# Designing a minibinder against tRNA(adenine(34)) deaminase

Target, tRNA(adenine(34)) deaminase: MITDSDMQHLHRCIELAAEAVKAGDEPFGSVLVDDEGRVLHEDRNRANTVDATYHPEIAVAKWAAQNMNPDARAKAVVYTSGEHCTMCSAAHAWAGLGRIVYVSSSKQLSEWMDEMGVESSSPINTLSIQEVAPNIPVDGPVAGLDDKVKALQRRALQKG

Starting binder, 66 residues: RHVPEPATESFVDMADAKGIDDYPEFFELFDYFEDLVEELGLDVVARMSDDELYRRILAVRARARQ

The predicted pose of the binder on its target:
């Protein structure tokens, strides 16, 4: 169930995604929150300005692995504008992180790219979070907010 | 809500033309844009120029703030 607190963190993810677009990167943002509701770490996509593996989801997973004890990681929640890809899902699981909440799914992104006439290819199989790591509790997509992510995806294509 | 791609493209084109780079404003205007599409329909909105679309979105916002 998505709470008001969850929604606030998801809005922050969308802000981070928008910052990525402004910087010339892909529209993705993530927020790591502890079991007391405190934001511990945030990041955005830097795939174009740094390197293709710089996704916010793996960045927060690595930060958590380096900065939090295992019990704290297991109780933490990761919020993100777009569902973790296969790489990031694996990193989240290896870091022992808890619940994921996402605004838009990988399936939605694929559908949007098709609608926008974008030929896409991926060097990896596109799997859902739970196909990669079945024990991760997952919530999403979030109706209403997902359209804002779509608008950012469209803008990113037009600026890129 | 579900915003069809032609409407999304129209909004983003308008936002780029108007230099709307403040993302709180971008998202606020997007919300009023969705209201406009619901009110007038996709076909009407899709035929608008960027200037007309912007003006109409601002009118929706002005009414909502009253």

The site was mostly helical. Target residues D147 to Q158 offered a small hydrophobic patch, A151 and L152, among charged side chains such as K148, R154 and R155. Target I14 and A18 lay on one side, and E115 and M116 on the other. The binder met this surface with its first two helices and nearby loops.

All the complexes were computer models, and all outcomes are predictions drawn from them rather than measurements. Each design carried several binder replacements and was compared with the parent, the best design up to that point.

## The first helix, facing target R154 and Q158

The first design, E9R with K18M, came out ahead in the prediction and became the parent. R9 lay against target R154 as E9 had, although this paired two positive charges, and position 18 had no lasting target contact in either form. Binder E5 was no longer near the like-charged target E115, but the contacts offered no clear explanation for the gain.

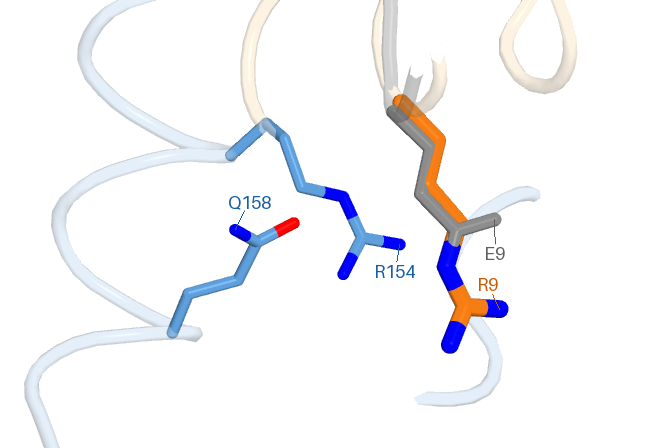
E9R beside target R154 and Q158, with the old side chain gray, the new one orange and target residues blue. In every panel, a dashed line is a polar contact in that particular model; only those that persist from model to model count as bonds in the text.

D13N with L42A also came out ahead, and both replacements were carried forward. The neutral amide of N13 preserved the hydrogen bond to target Q158, so that bond needed no charge. Position 42, in the third helix, stayed off the interface. The source of the improvement was again unclear.

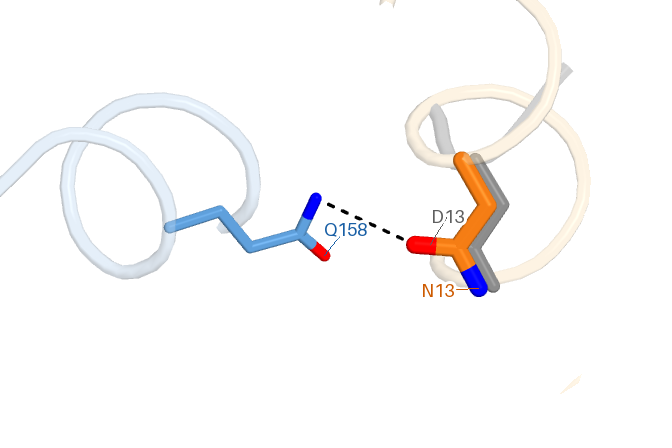
D13N with target Q158.

## The acidic flanks and the start of the second helix

E5L with D31P fell far behind in the prediction. Leucine still rested against target E115 and M116 and reached K150, but could not form the salt bridge E5 had made with R154. In the second helix, P31 gave up a salt bridge to target K148, and proline may also have strained the helix.

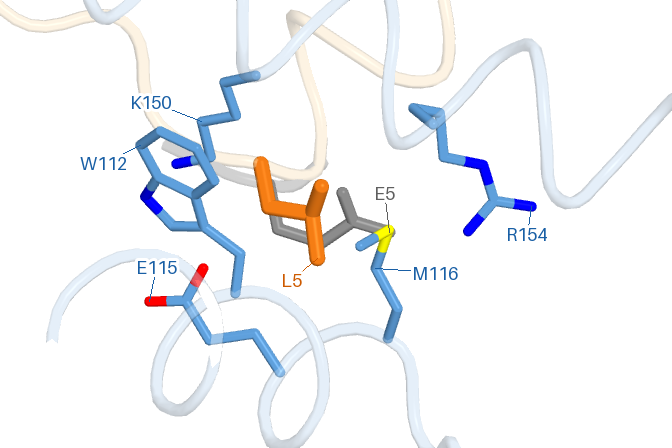
E5L among target W112, E115, M116, K150 and R154.

A design combining E5I and Y23L came out far behind. Like leucine, I5 touched its neighbors without pairing with target R154. Y23, early in the second helix, had contacted target A18, L152 and R155 and hydrogen-bonded to R155. The shorter L23 met only target A18 and E19.

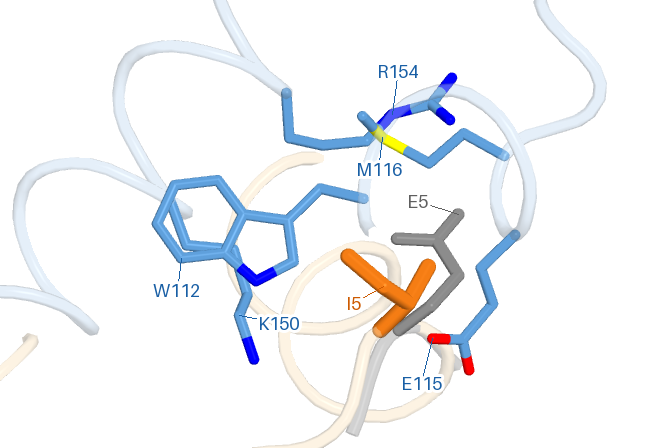
E5I with target W112, E115, M116, K150 and R154.

With N13H and Y23E, the prediction was again far behind the parent. H13 only grazed target Q158, losing the hydrogen bond. E23 left target L152 and R155 and bonded to the backbone of E19, which put two acids close together. Glutamate seemed a poor substitute for a ring on this partly hydrophobic surface.

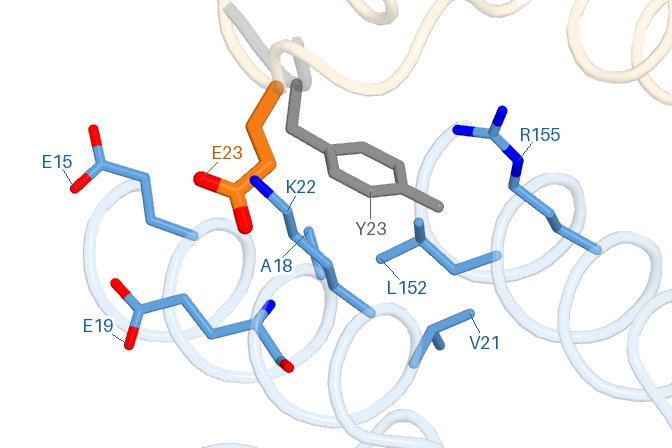
Y23E near target A18, E19, L152 and R155.

H2R with E5P finished far behind. Arginine in the opening loop merely brushed target D147, as histidine had. P5 retained contact with target E115 but lost M116 and the R154 salt bridge. Binder V3 also lost its backbone hydrogen bond to target K150, suggesting that the start of the chain had loosened.

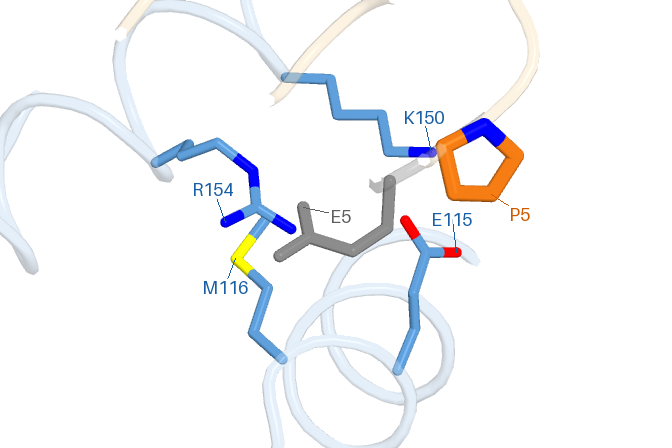
E5P with target E115, M116, K150 and R154.

## The residues around target A151 and L152

T8E with E34H came out behind, despite some attractive new contacts. E8, in the first helix, formed a salt bridge with target R154, and H34, in the second, exchanged a like-charge encounter with target D147 for a hydrogen bond. However, E8 left target A151 and approached the acidic E115, while binder V3 lost its hold on target D147 and K150. These costs may have outweighed the gains.

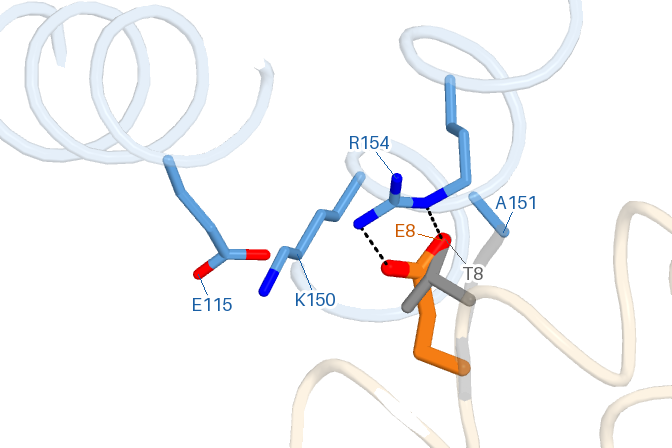
T8E among target E115, K150, A151 and R154.

The prediction put V12A with F27Y far behind. Shortening residue 12 removed its contact with target A151. F27 had occupied a largely nonpolar spot formed by target I14, A18, L152 and the side chain of K148. Y27 kept K148 but moved toward target H11 and L145, hydrogen-bonding to H11. Its hydroxyl probably did not suit the original spot.

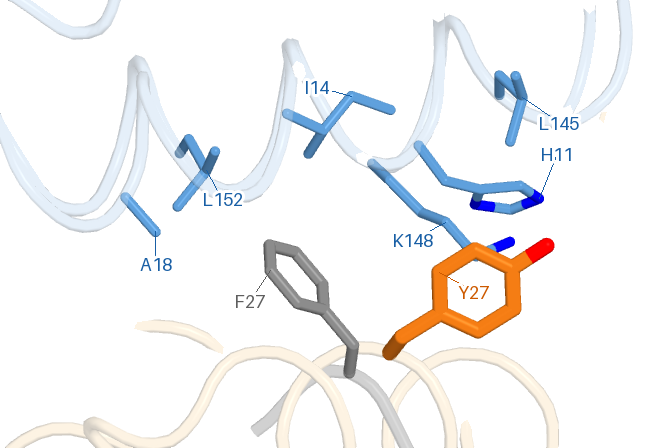
F27Y with target H11, I14, A18, L145, K148 and L152.

D21K with Y23F landed far behind as well. Reversing the charge at position 21, in the loop between the first two helices, removed a salt bridge to target R155. F23 kept the ring contacts and added target V21 and K22, but had no hydroxyl to bond with R155. Extra nonpolar contact evidently did not make up for the polar losses.

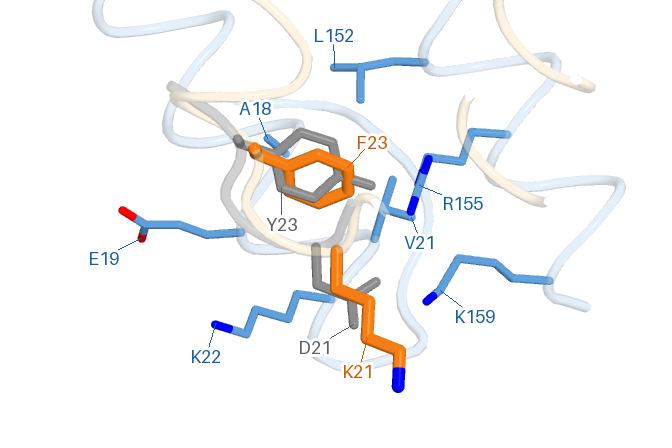
Y23F and D21K near target A18, V21, K22, L152 and R155.

## The edge along target D147 and K148

The design with P4W, A15E, D31Y and E34F came out far behind. No reliable binding arrangement emerged, so its contacts could not be read. In the parent, P4 and A15 had only skimmed target K150 and R155, respectively, while D31 paired with K148 and E34 sat near D147. Adding three aromatic side chains at these charged margins may have been too disruptive.

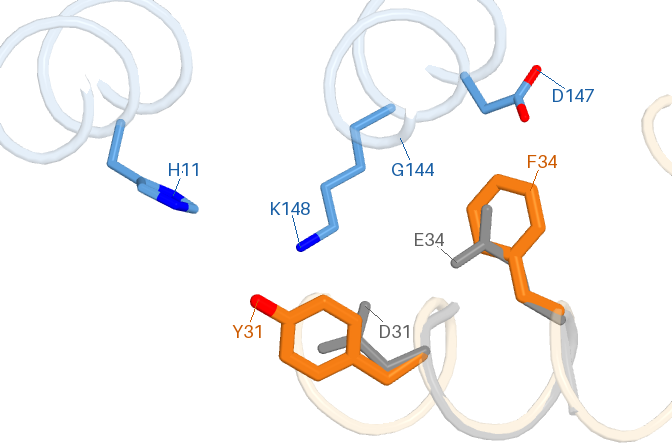
D31Y and E34F, laid onto the parent's pose, with target H11, G144, D147 and K148.

A15M with D31L also trailed far behind. M15, in the first helix, had as little contact with target R155 as alanine had. L31 lost the salt bridge to target K148 and found no steady partner. Since leucine suits helices, this pointed to the missing acid, although an effect of M15 could not be excluded.

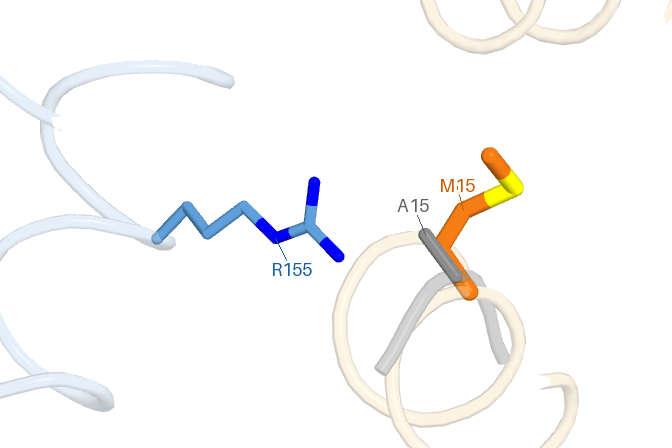
A15M beside target R155.

## The N-terminus and the hydrophobic patch

H2Q, E5D, S10A and D50P together came out ahead, and all four passed into the new parent. Where H2 had hardly reached target D147, Q2 hydrogen-bonded to W112, D146 and D147 and lay against K150. A glutamine amide can both donate and accept hydrogen bonds, which suits such mixed surroundings. D5 retained the salt bridge to target R154 and added a backbone hydrogen bond to E115. Positions 10 and 50 had no stable target contacts. Q2 and D5 were plausible contributors, but neither was tested alone.

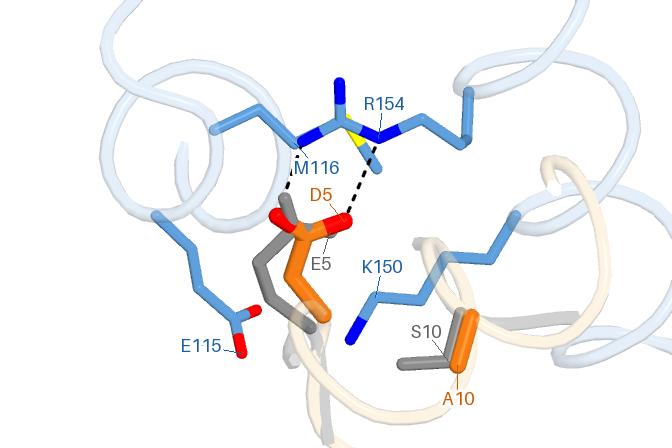
E5D and S10A, with target E115, M116, K150 and R154.

R9S with F27H dropped far behind this parent. S9 removed the like-charge pairing with target R154 and bonded to Q158. The more polar H27, however, abandoned target I14, A18 and L152, touching only H11 and K148. Binder Y23 also lost target L152 and its bond to R155, suggesting that the two rings were seated together.

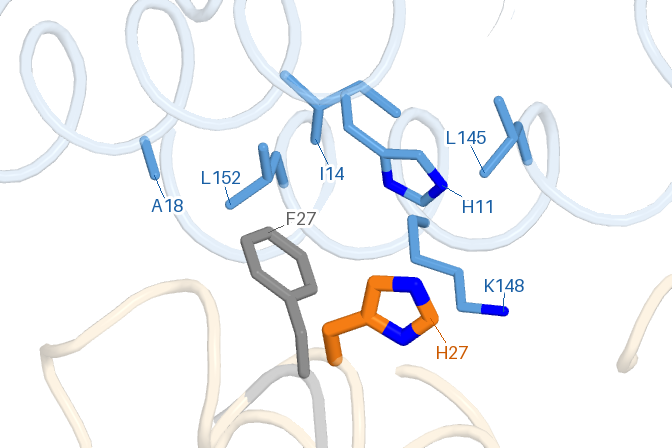
F27H among target H11, I14, A18, L145, K148 and L152.

D5K with Y23I came out far behind. K5 still touched target E115 but lost M116 and R154, whose positive charge lysine could not complement. I23 met target A18 and E19, without L152 or the R155 hydrogen bond. Binder Q2 also parted from target W112 and K150.

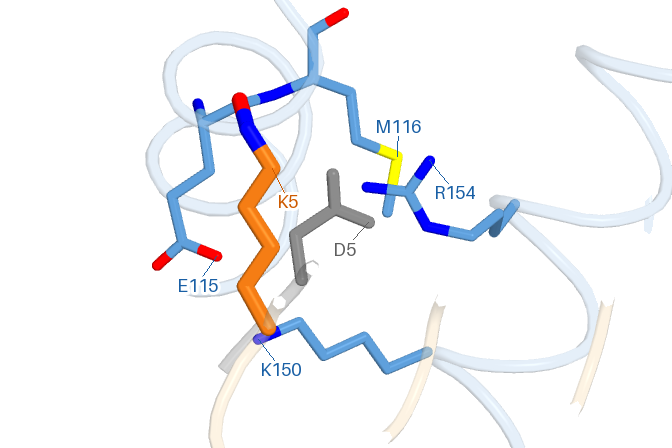
D5K with target E115, M116, K150 and R154.

Q2R with F27L placed behind the parent. R2 lost the glutamine's hydrogen bonds and sat near the positively charged target K150. L27 kept target I14 and K148 but missed A18 and L152, so a smaller hydrophobic side chain seemed to fill the spot only partly.

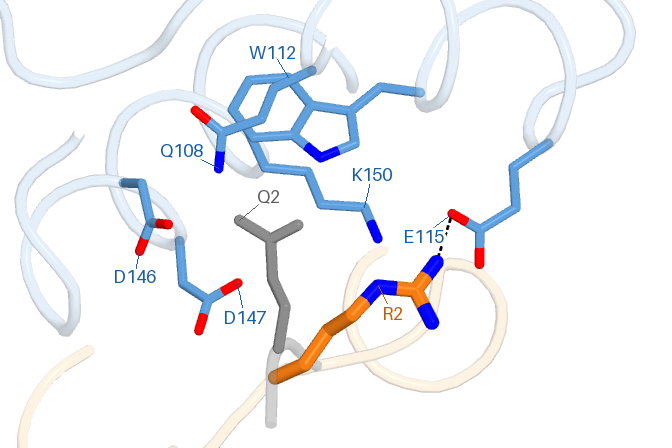
Q2R near target W112, D146, D147 and K150.

## The face against target R154 and R155

T8N with F26Y came out behind. N8 hydrogen-bonded to target R154 and the D147 backbone. Y26, in the second helix, kept contact with target A151 and R155 and bonded to the A151 backbone. Meanwhile, binder Q2 lost target W112, and D5 neared the like-charged E115. The new bonds may not have repaid these changes or the cost of burying polar groups.

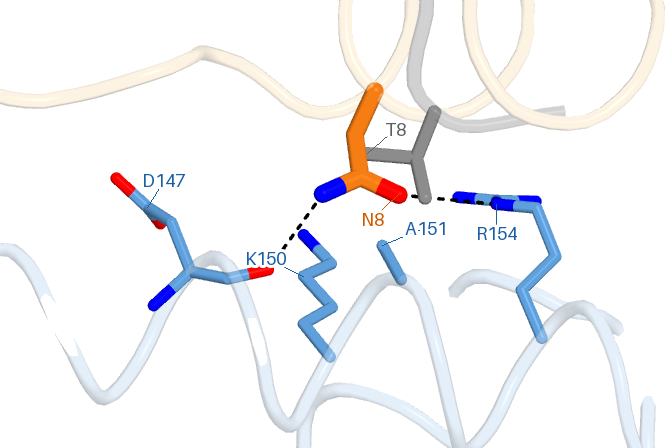
T8N with target D147, K150, A151 and R154.

D16N with D21E ended far behind in the prediction, and the binder shifted on the target. Each aspartate had formed a salt bridge with target R155, and neither replacement held a steady contact. N16 lacked the charge, whereas E21 kept it on a longer side chain, suggesting that geometry mattered too.

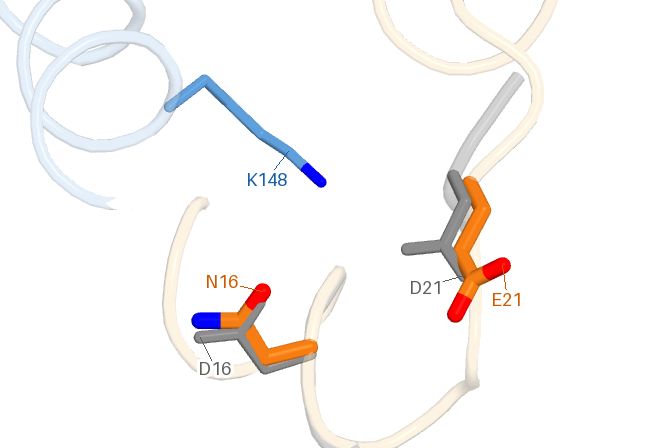
D21E and D16N, with the old binder laid onto the new pose and target K148 shown.

V12I, Y23I, F26M and F30Y together came out behind. I12 added contact with target A151, and Y30 lay along D147, K148 and A151 just as F30 had. M26 lost target A151, however, and I23 again lacked L152 and the R155 hydrogen bond. The loss of these two rings was the likelier cause.

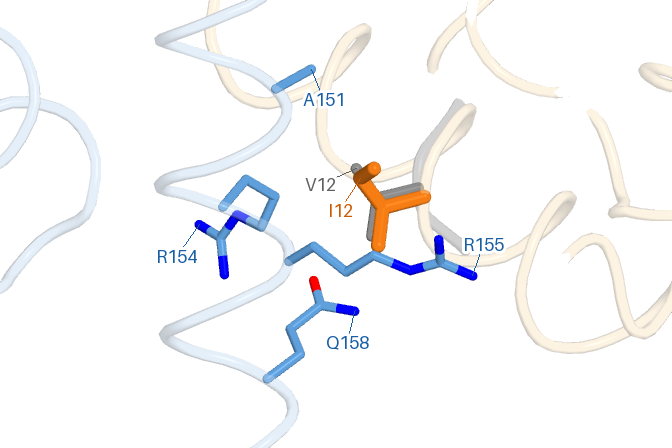
V12I with target A151, R154, R155 and Q158.

## What the target asks of a binder

The best design carried H2Q, E5D, E9R, S10A, D13N, K18M, L42A and D50P. It came out far ahead of the start in the prediction, with a confidently modeled interface.

Its sequence: RQVPDPATRAFVNMADAMGIDDYPEFFELFDYFEDLVEELGADVVARMSPDELYRRILAVRARARQ

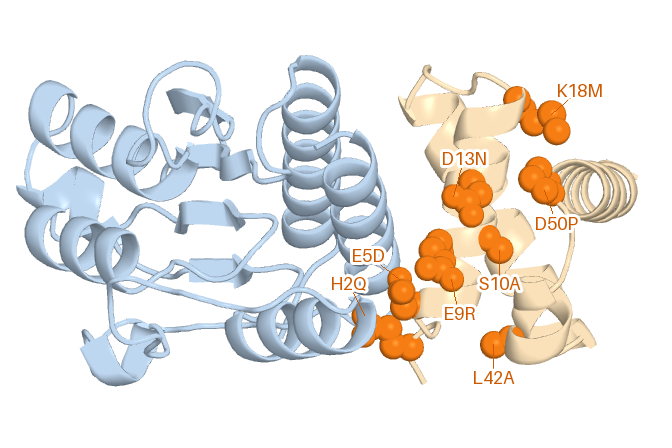
The whole final complex, with the target pale blue, the binder pale orange and side chains that differ from the start as orange spheres.

Because replacements came in groups, the lessons for single positions are inferences. The predictions favored an aromatic center on the binder: F27 against target I14, A18 and L152, F26 and F30 over target A151, and Y23 with its hydroxyl bonded to target R155. Binder T8 and V12 supplied compact contacts alongside.

Around that center, they favored acids facing the target's basic residues: aspartate or glutamate at binder position 5 for R154, aspartates at 16 and 21 for R155, and aspartate at 31 for K148. Neutral amides suited the edges, with binder Q2 reaching target W112, D146 and D147, and N13 reaching Q158.

The predictions argued against removing those acids, replacing Y23, or making position 27 smaller or more polar. They did not favor new hydrogen bonds or salt bridges that came at the expense of these established contacts.